# An antibody Fv against an Actinomycetes carrier domain-containing protein

The binder covered a largely helical face of a carrier domain-containing protein from Actinomycetes, together with an adjoining loop bearing prolines and an arginine.

Target sequence: MNESIVQTLSRLWEEALGEPVTDIDADFFDLGGDSLMALTIATRAIDAGLPMPRSGVLRRSTVRQLAEAVEKPELFEEV

Starting Fv: VH: EVQLVQSGAEVKKPGESLKISCKGSGYTFTDYYIGWVRQMPGKGLEWMGDIDLQYSVITYSEKFKVQVTISADKSISTAYLQWSSLKASDTAMYYCARSPGLGSDDLYLALDYWGQGTLVTVSS VL: DIVMTQTPLSLSVTPGQPASISCRSSQSLDNPFIETQLHWYLQKPGQSPQLLIYKVSNRFSGVPDRFSGSGSGTDFTLKISRVEAEDVGVYYCSQLIVDHATFGQGTKVEIK

In silico complex, binder last:
Amino acid sequence: MNESIVQTLSRLWEEALGEPVTDIDADFFDLGGDSLMALTIATRAIDAGLPMPRSGVLRRSTVRQLAEAVEKPELFEEV
Amino acid sequence: EVQLVQSGAEVKKPGESLKISCKGSGYTFTDYYIGWVRQMPGKGLEWMGDIDLQYSVITYSEKFKVQVTISADKSISTAYLQWSSLKASDTAMYYCARSPGLGSDDLYLALDYWGQGTLVTVSS
Amino acid sequence: DIVMTQTPLSLSVTPGQPASISCRSSQSLDNPFIETQLHWYLQKPGQSPQLLIYKVSNRFSGVPDRFSGSGSGTDFTLKISRVEAEDVGVYYCSQLIVDHATFGQGTKVEIK
């Protein structure tokens, strides 16, 4: 697990949700996230050098899962 | 010059399969999404779904999710829309269009260039 | 799904006069972090749709400056300052967020 990616995504989660992320396995939508926030996180992650599809947060909805998929993009394809 | 060239018009019978194509040129095909839009005769535009060609991620409108399959062959810069069993209600014009991926300075998710359309007629 | 509602559905305009088309979304498209993904298309008779305006107010390449877009929240407007014969067709607004795009019903613009 790349800690730099996890730190960046955790910051984006926190900024979108307005509260600290204490569990990188907590589902974004269970924490009160929505589709516009998810698009925002994908946009900002790409701008920060973390490549992903626009639906990246939807398809990998925890910090851990998304960080893994950034390093192994084939994980975005999984159902 | 950006171009999306679609396969020709189709006349089919109910129950037949069909695969129509959309070939992109004049740009890096895998940098963009390809979306599919249906227009029934005399009606408006309906988004059917799209494919992220960089990640092979396919998104469907809930309405079309079980009715069609979206796919692509990146080696020939071609996206596909496919039915396993056509119905008369599938009679429509079908457009492909491209959308920029995220990460551009002028980030937009609009359908900026469109194919010429493929007319599909399904009748007994 | 977000429903996009256009008014009017049909508009007959004297050449050289302004035209205004309204697009209303069933929920706010505002986002504090990214620009609003509200777009306008024109489908001229017998042609494919073409992009006119993206992200509320930006004219796409080659679009004349008589076209302008505005709005926020749930209410958006496309204006044509002086309608020309080449502007006839059906105008569509659309939105896209994450995994769903929707179009308005279309507004047919004709010259009388």
């Amino acid at each position: 697990m790349n800690e730099s990616i996890v730190q960046t995504l955790s910051r984006l989660w926190e900024e979108a949700l307005g509260e600290p992320v204490t569990d990188i396995d907590a589902d974004f939508f269970d924490l009160g996230g929505d589709s516009l926030m998810a698009l925002t996180i994908a946009t900002r992650a790409i701008d920060a050098g973390l490549p992903m599809p626009r639906s990246g947060v939807l398809r990998r909805s925890t910090v851990r899962q998304l960080a893994e998929a950034v390093e192994k993009p084939e994980l975005f394809e999984e159902v | 010059e950006v171009q999306l060239v679609q396969s020709g018009a189709e006349v089919k019978k109910p129950g037949e399969s069909l695969k129509i194509s959309c070939k992109g040129s004049g740009y890096t095909f895998t940098d963009y999404y390809i979306g599919w839009v249906r227009q029934m005769p005399g009606k408006g535009l309906e988004w059917m779904g799209d494919i992220d060609l960089q990640y092979s991620v396919i998104t469907y409108s809930e309405k079309f999710k079980v009715q069609v399959t979206i796919s692509a062959d990146k080696s020939i810069s071609t996206a596909y829309l496919q039915w396993s069993s056509l119905k008369a209600s599938d009679t429509a014009m079908y457009y492909c269009a491209r959308s920029p991926g995220l990460g551009s300075d002028d980030l937009y998710l609009a359908l900026d260039y469109w194919g010429q359309g493929t007319l599909v007629t399904v009748s007994s | 799904d977000i429903v996009m509602t256009q008014t009017p559905l049909s508009l007959s305009v004297t050449p050289g006069q302004p035209a205004s088309i309204s697009c209303r979304s069933s929920q706010s498209l505002d986002n504090p972090f990214i620009e609003t993904q509200l777009h306008w298309y024109l489908q001229k008779p017998g042609q494919s749709p073409q992009l006119l305006i993206y992200k509320v107010s930006n004219r796409f390449s080659g679009v004349p400056d008589r076209f302008s877009g505005s709005g926020s929240g749930t209410d958006f407007t496309l204006k044509i300052s002086r309608v020309e014969a080449e502007d006839v067709g059906v105008y569509y607004c659309s939105q896209l967020i994450v995994d769903h795009a929707t179009f308005g019903q279309g507004t047919k613009v004709e010259i009388k």

Binder residues are marked HC (heavy chain) or LC (light chain) and numbered sequentially along each chain; unmarked residues belong to the target. Every structure and outcome here came from a predictive model, and none from the laboratory.

## 1. HC positions 50, 52 and 57

The mutant with tryptophan in place of HC Asp50, phenylalanine in place of HC Asp52 and glutamate in place of HC Val57 was dropped, being predicted to bind far worse. It could not be placed reliably on the target. Losing the HC Asp50 salt bridge to Arg54, or the HC Val57 packing against Arg59 and Phe76, may have contributed.

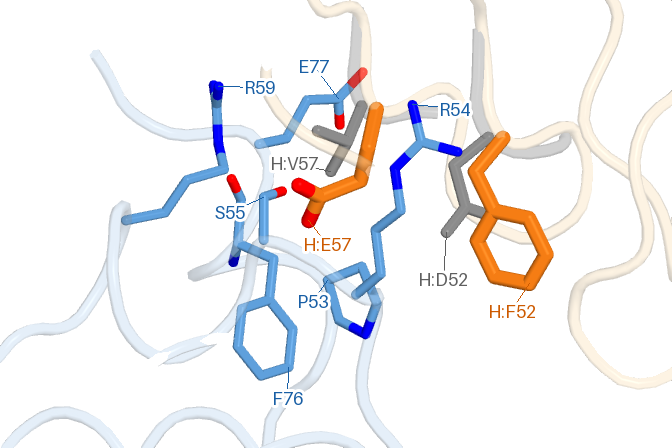
HC Val57Glu and Asp52Phe, laid onto the earlier pose near Pro53, Arg54, Arg59 and Phe76, with old side chains gray, new ones orange and target residues blue. Each close-up shows one of several predicted models, with close polar atoms joined by dashes; the text goes by what most predictions agree on, which may be fewer bonds.

## 2. LC position 31

With tyrosine in place of LC Asn31, binding was expected to stay level with the incumbent, the best design so far. Tyrosine exchanged a hydrogen bond to Thr40 for one to the Ala16 backbone and lay against Leu36, Met37 and Thr40. LC Phe33 lost Thr40, so gains and losses perhaps cancelled.

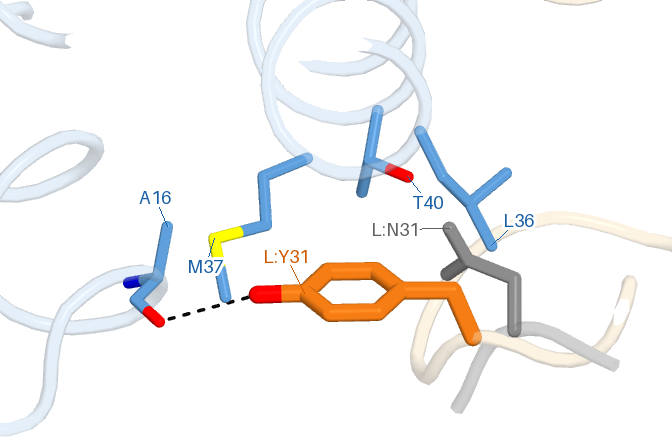
LC Asn31Tyr with Ala16, Leu36, Met37 and Thr40.

## 3. HC position 109 and LC position 101

Following glycine in place of both HC Leu109 and LC Ala101, predicted affinity was maintained. HC position 109 gave up Leu39, and HC Leu102 lost Leu39, Ala42 and Arg54. LC position 101 made no lasting contact either way. A new hydrogen bond from LC Asp99 to Ser35 may have compensated.

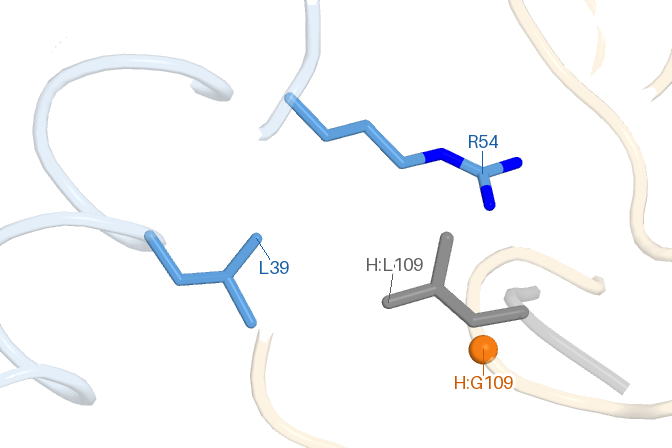
HC Leu109Gly with Leu39 and Arg54.

## 4. HC position 55 and LC position 31

With phenylalanine in place of HC Tyr55 and aspartate in place of LC Asn31, the Fv was expected to bind more tightly, and became the incumbent. The ring surrendered its hydrogen bond to the Met52 backbone but added Pro51 to its packing on Met52, Pro53 and Pro73, a patch plausibly suited to a nonpolar ring. Aspartate kept the hydrogen bond to Thr40 and also packed against it. Neither substitution was tested alone.

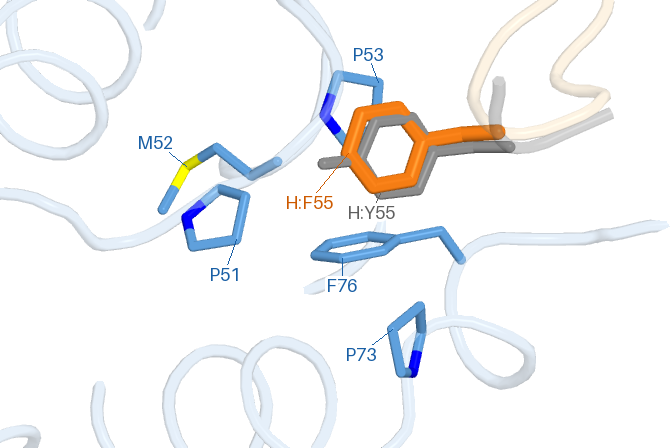
HC Tyr55Phe with Pro51, Met52, Pro53, Pro73 and Phe76.

## 5. LC position 34

The mutant with valine in place of LC Ile34 was set aside for weaker predicted binding. Isoleucine had spanned Leu39, Thr40 and Thr43, whereas valine reached only Thr40. One carbon fewer apparently left it too short to reach Thr43 on the next helical turn.

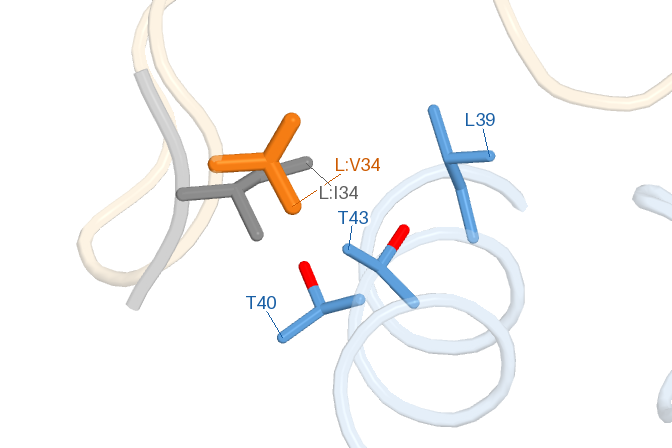
LC Ile34Val with Leu39, Thr40 and Thr43.

## 6. HC position 50

Once glutamine stood in place of HC Asp50, binding was expected to fall far below the incumbent's. The salt bridge to Arg54 became a hydrogen bond from a neutral amide, suggesting that the negative charge mattered.

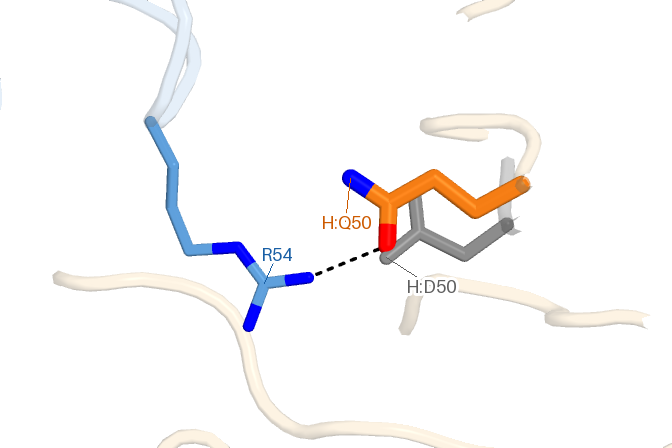
HC Asp50Gln with Arg54.

## 7. HC positions 102, 108 and 109

Following glycine in place of HC Leu102, phenylalanine in place of HC Tyr108 and glutamine in place of HC Leu109, predicted affinity increased, and all three were carried forward. Glycine abandoned the packing on Ala42, Ile46 and Arg54, merely grazing Ile46. Phenylalanine settled against Arg54, where tyrosine had lacked a steady partner, and glutamine met both Leu39 and Arg54. The loop may have fitted the arginine better, though no single substitution could be credited.

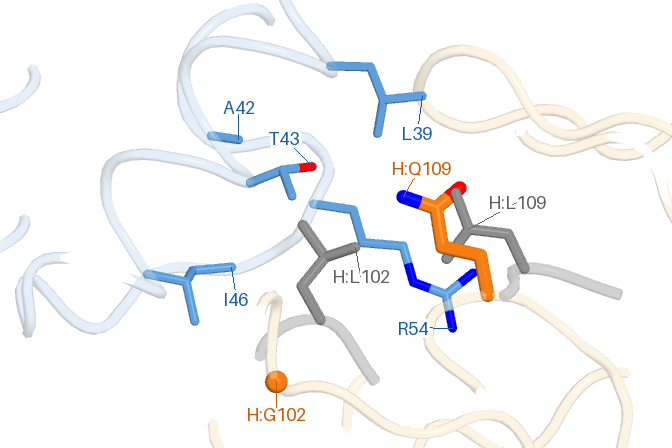
HC Leu109Gln and Leu102Gly with Leu39, Ala42, Thr43, Ile46 and Arg54.

## 8. HC positions 33 and 57 and LC position 33

With aspartate in place of HC Tyr33, tryptophan in place of HC Val57 and glutamine in place of LC Phe33, the Fv was expected to bind far less tightly. No dependable pose emerged. The tyrosine had held Arg54 by packing and a hydrogen bond to its backbone, and the phenylalanine had covered Glu15, Thr40 and Arg44. Removing these rings, or crowding the valine's site beside Pro53, Arg59 and Phe76, could have been responsible.

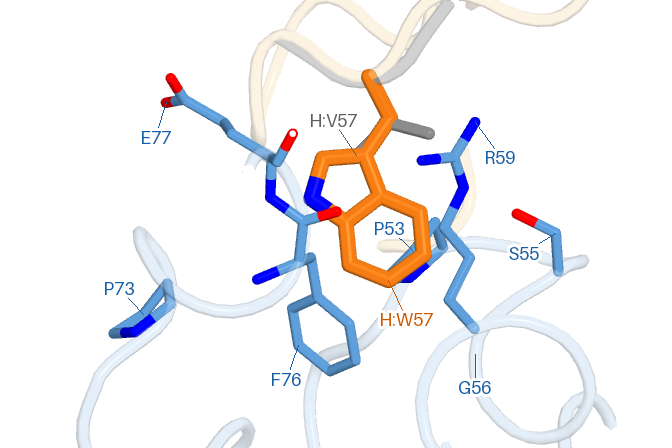
HC Val57Trp, laid onto the earlier pose near Pro53, Arg59 and Phe76.

## 9. HC positions 52 and 103 and LC position 34

The mutant with asparagine in place of HC Asp52, aspartate in place of HC Gly103 and alanine in place of LC Ile34 was discarded, its predicted binding far worse. Its placement was too uncertain to assign contacts. HC Asp52 had rested on Pro53. Alanine probably fell short of Thr43, as valine had, and the new aspartate may have repelled nearby Asp47.

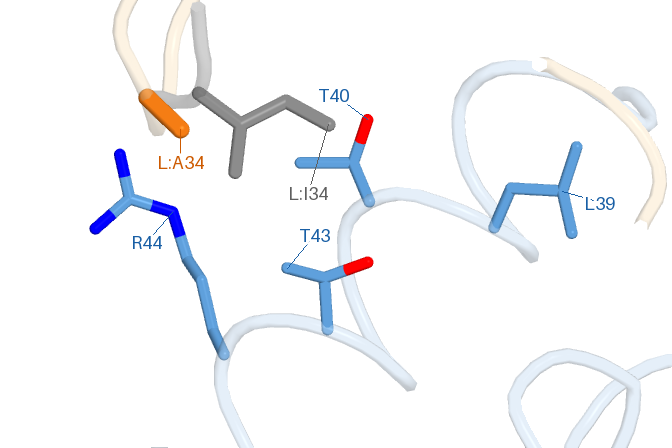
LC Ile34Ala with Leu39, Thr40, Thr43 and Arg44.

## 10. HC positions 55, 102 and 108

Once tyrosine returned in place of both HC Phe55 and HC Phe108, and leucine in place of HC Gly102, binding was expected to decrease. HC Tyr55 regained its hydrogen bond to Met52 but lost Pro51, which HC Leu102 now touched along with Ile46. HC Tyr108 let go of Arg54, and HC Ser104 lost a backbone hydrogen bond to Asp47. The recovered contacts seemingly did not repay these losses.

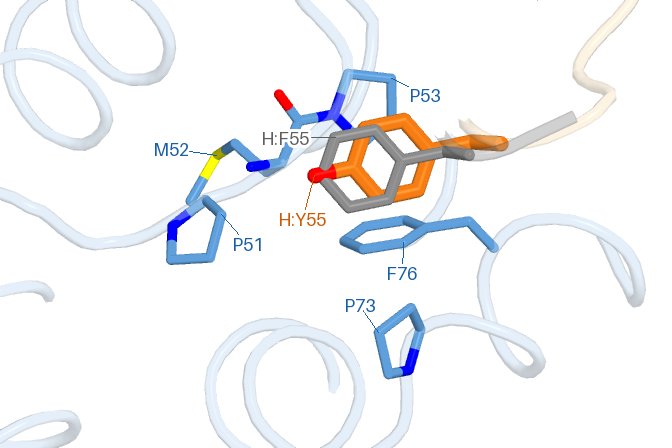
HC Phe55Tyr with Pro51, Met52, Pro53, Pro73 and Phe76.

## 11. LC positions 34, 37 and 97

Following leucine in place of LC Ile34, asparagine in place of LC Gln37 and phenylalanine in place of LC Ile97, computed affinity held steady, and the incumbent remained. Leucine kept Thr40 and Thr43 but lost Leu39, which asparagine, like glutamine, only brushed. Phenylalanine preserved the packing on Ser35 and Leu36.

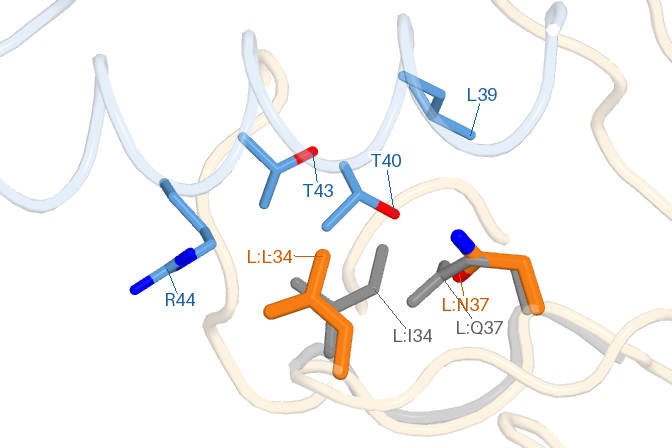
LC Ile34Leu and Gln37Asn with Leu39, Thr40, Thr43 and Arg44.

## 12. HC positions 50 and 58

With threonine in place of HC Asp50 and leucine in place of HC Ile58, the Fv was expected to bind less tightly. Leucine preserved the backbone hydrogen bond to Arg59. Aspartate had only skimmed Arg54 in this incumbent, and threonine made no steady contact. Lost charge attraction was again a plausible cause.

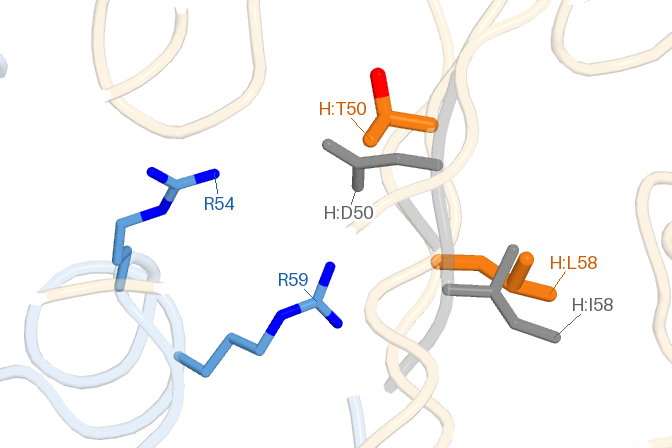
HC Ile58Leu and Asp50Thr with Arg54 and Arg59.

## 13. LC positions 31 and 97

The mutant with lysine in place of LC Asp31 and histidine in place of LC Ile97 was dropped for poorer predicted binding. Lysine kept Leu36 but lost both packing and hydrogen bonding with Thr40, while the more polar histidine left Ser35 and Leu36. Either loss could have mattered.

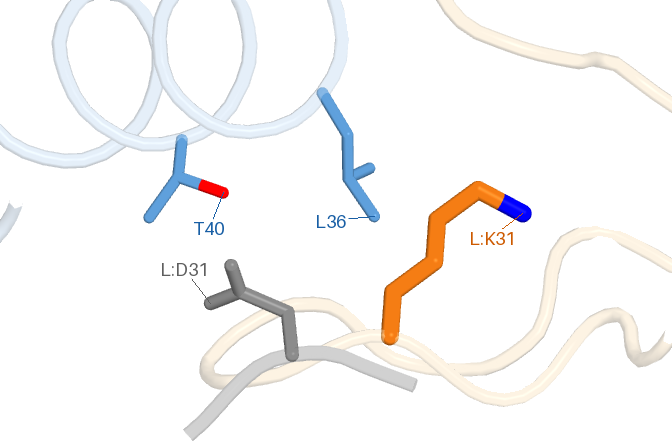
LC Asp31Lys with Leu36 and Thr40.

## 14. LC position 37

Once asparagine alone stood in place of LC Gln37, binding was expected to increase, and this mutant became the incumbent. Both amides scarcely reached Leu39, and HC Ser99 lost a hydrogen bond to Arg54, so the contacts did not explain the gain. The accompanying substitutions in mutant 11 may have masked it.

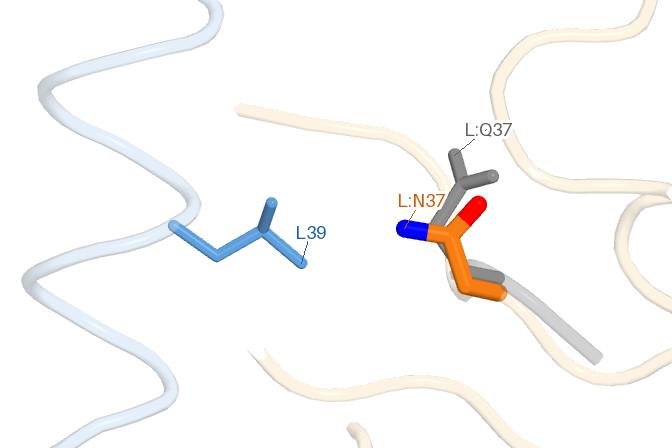
LC Gln37Asn with Leu39.

## 15. HC position 55 and LC position 34

Following valine in place of HC Phe55 and glutamine in place of LC Ile34, predicted affinity fell sharply. Valine retained Pro51, Met52 and Pro53 but missed Pro73 and Phe76. Glutamine touched Leu39 and hydrogen-bonded to Thr40 but left Thr43, while LC Asp31 lost its hold on Thr40. Reduced nonpolar coverage at either site may have contributed.

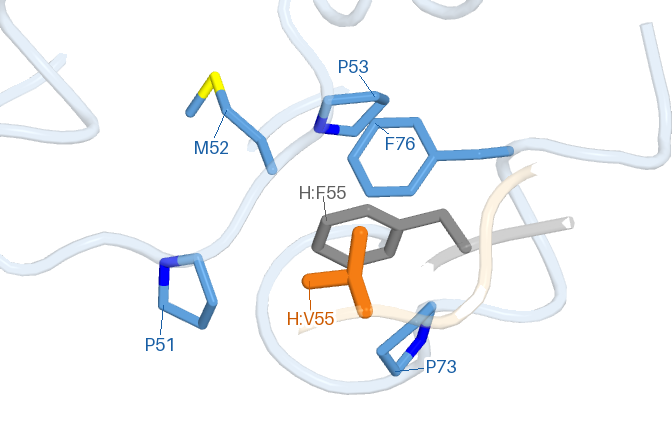
HC Phe55Val with Pro51, Met52, Pro53, Pro73 and Phe76.

## 16. HC position 105

With glycine in place of HC Asp105, the Fv was expected to bind about as tightly, and the incumbent stayed. Neither residue made lasting contact with the target.

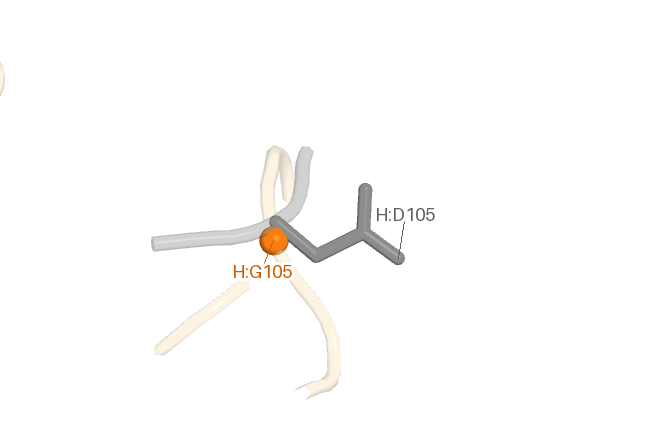
HC Asp105Gly, with no target residue near enough to be drawn.

## What the predictions favored

The best design was mutant 14, predicted to bind far better than the starting Fv. It carried HC Phe55, HC Gly102, HC Phe108, HC Gln109, LC Asp31 and LC Asn37.

Final Fv: VH: EVQLVQSGAEVKKPGESLKISCKGSGYTFTDYYIGWVRQMPGKGLEWMGDIDLQFSVITYSEKFKVQVTISADKSISTAYLQWSSLKASDTAMYYCARSPGGGSDDLFQALDYWGQGTLVTVSS VL: DIVMTQTPLSLSVTPGQPASISCRSSQSLDDPFIETNLHWYLQKPGQSPQLLIYKVSNRFSGVPDRFSGSGSGTDFTLKISRVEAEDVGVYYCSQLIVDHATFGQGTKVEIK

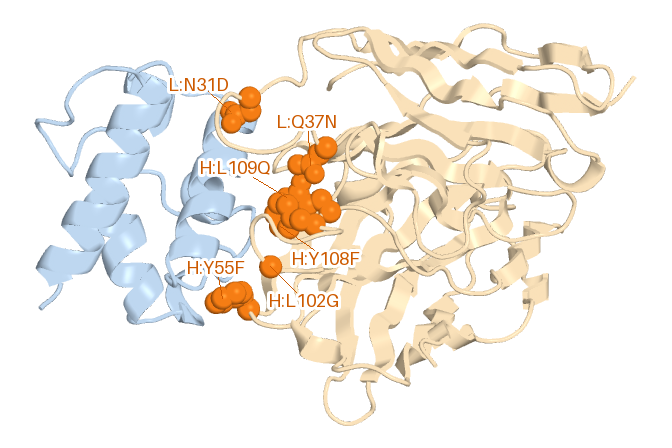
The final complex, with the target pale blue, the binder pale orange and the changed side chains as orange spheres.

At Arg54, the predictions favored a carboxylate at HC position 50, with HC Tyr33 and LC Leu96 packed around the arginine. On the proline-rich patch they favored a large nonpolar ring at HC position 55, reaching from Pro51 to Phe76 beside the compact HC Val57.

Along the helix, they favored an aliphatic side chain at LC position 34 long enough to reach Thr43, and a hydrogen-bonding residue at LC position 31, such as aspartate paired with Thr40. LC Phe33 and LC Val98 supplied further nonpolar packing. HC Gly102, HC Phe108 and HC Gln109 were favored as a set, the latter two finally resting on Leu39, and LC Asn37 helped for no visible reason.

The clearest changes to avoid were neutralizing HC Asp50 and shortening LC Ile34. With less certainty, because they came in combinations, the predictions also disfavored removing the interface's aromatic rings, placing charge or bulk at HC position 57, and pairing lysine at LC position 31 with histidine at LC position 97.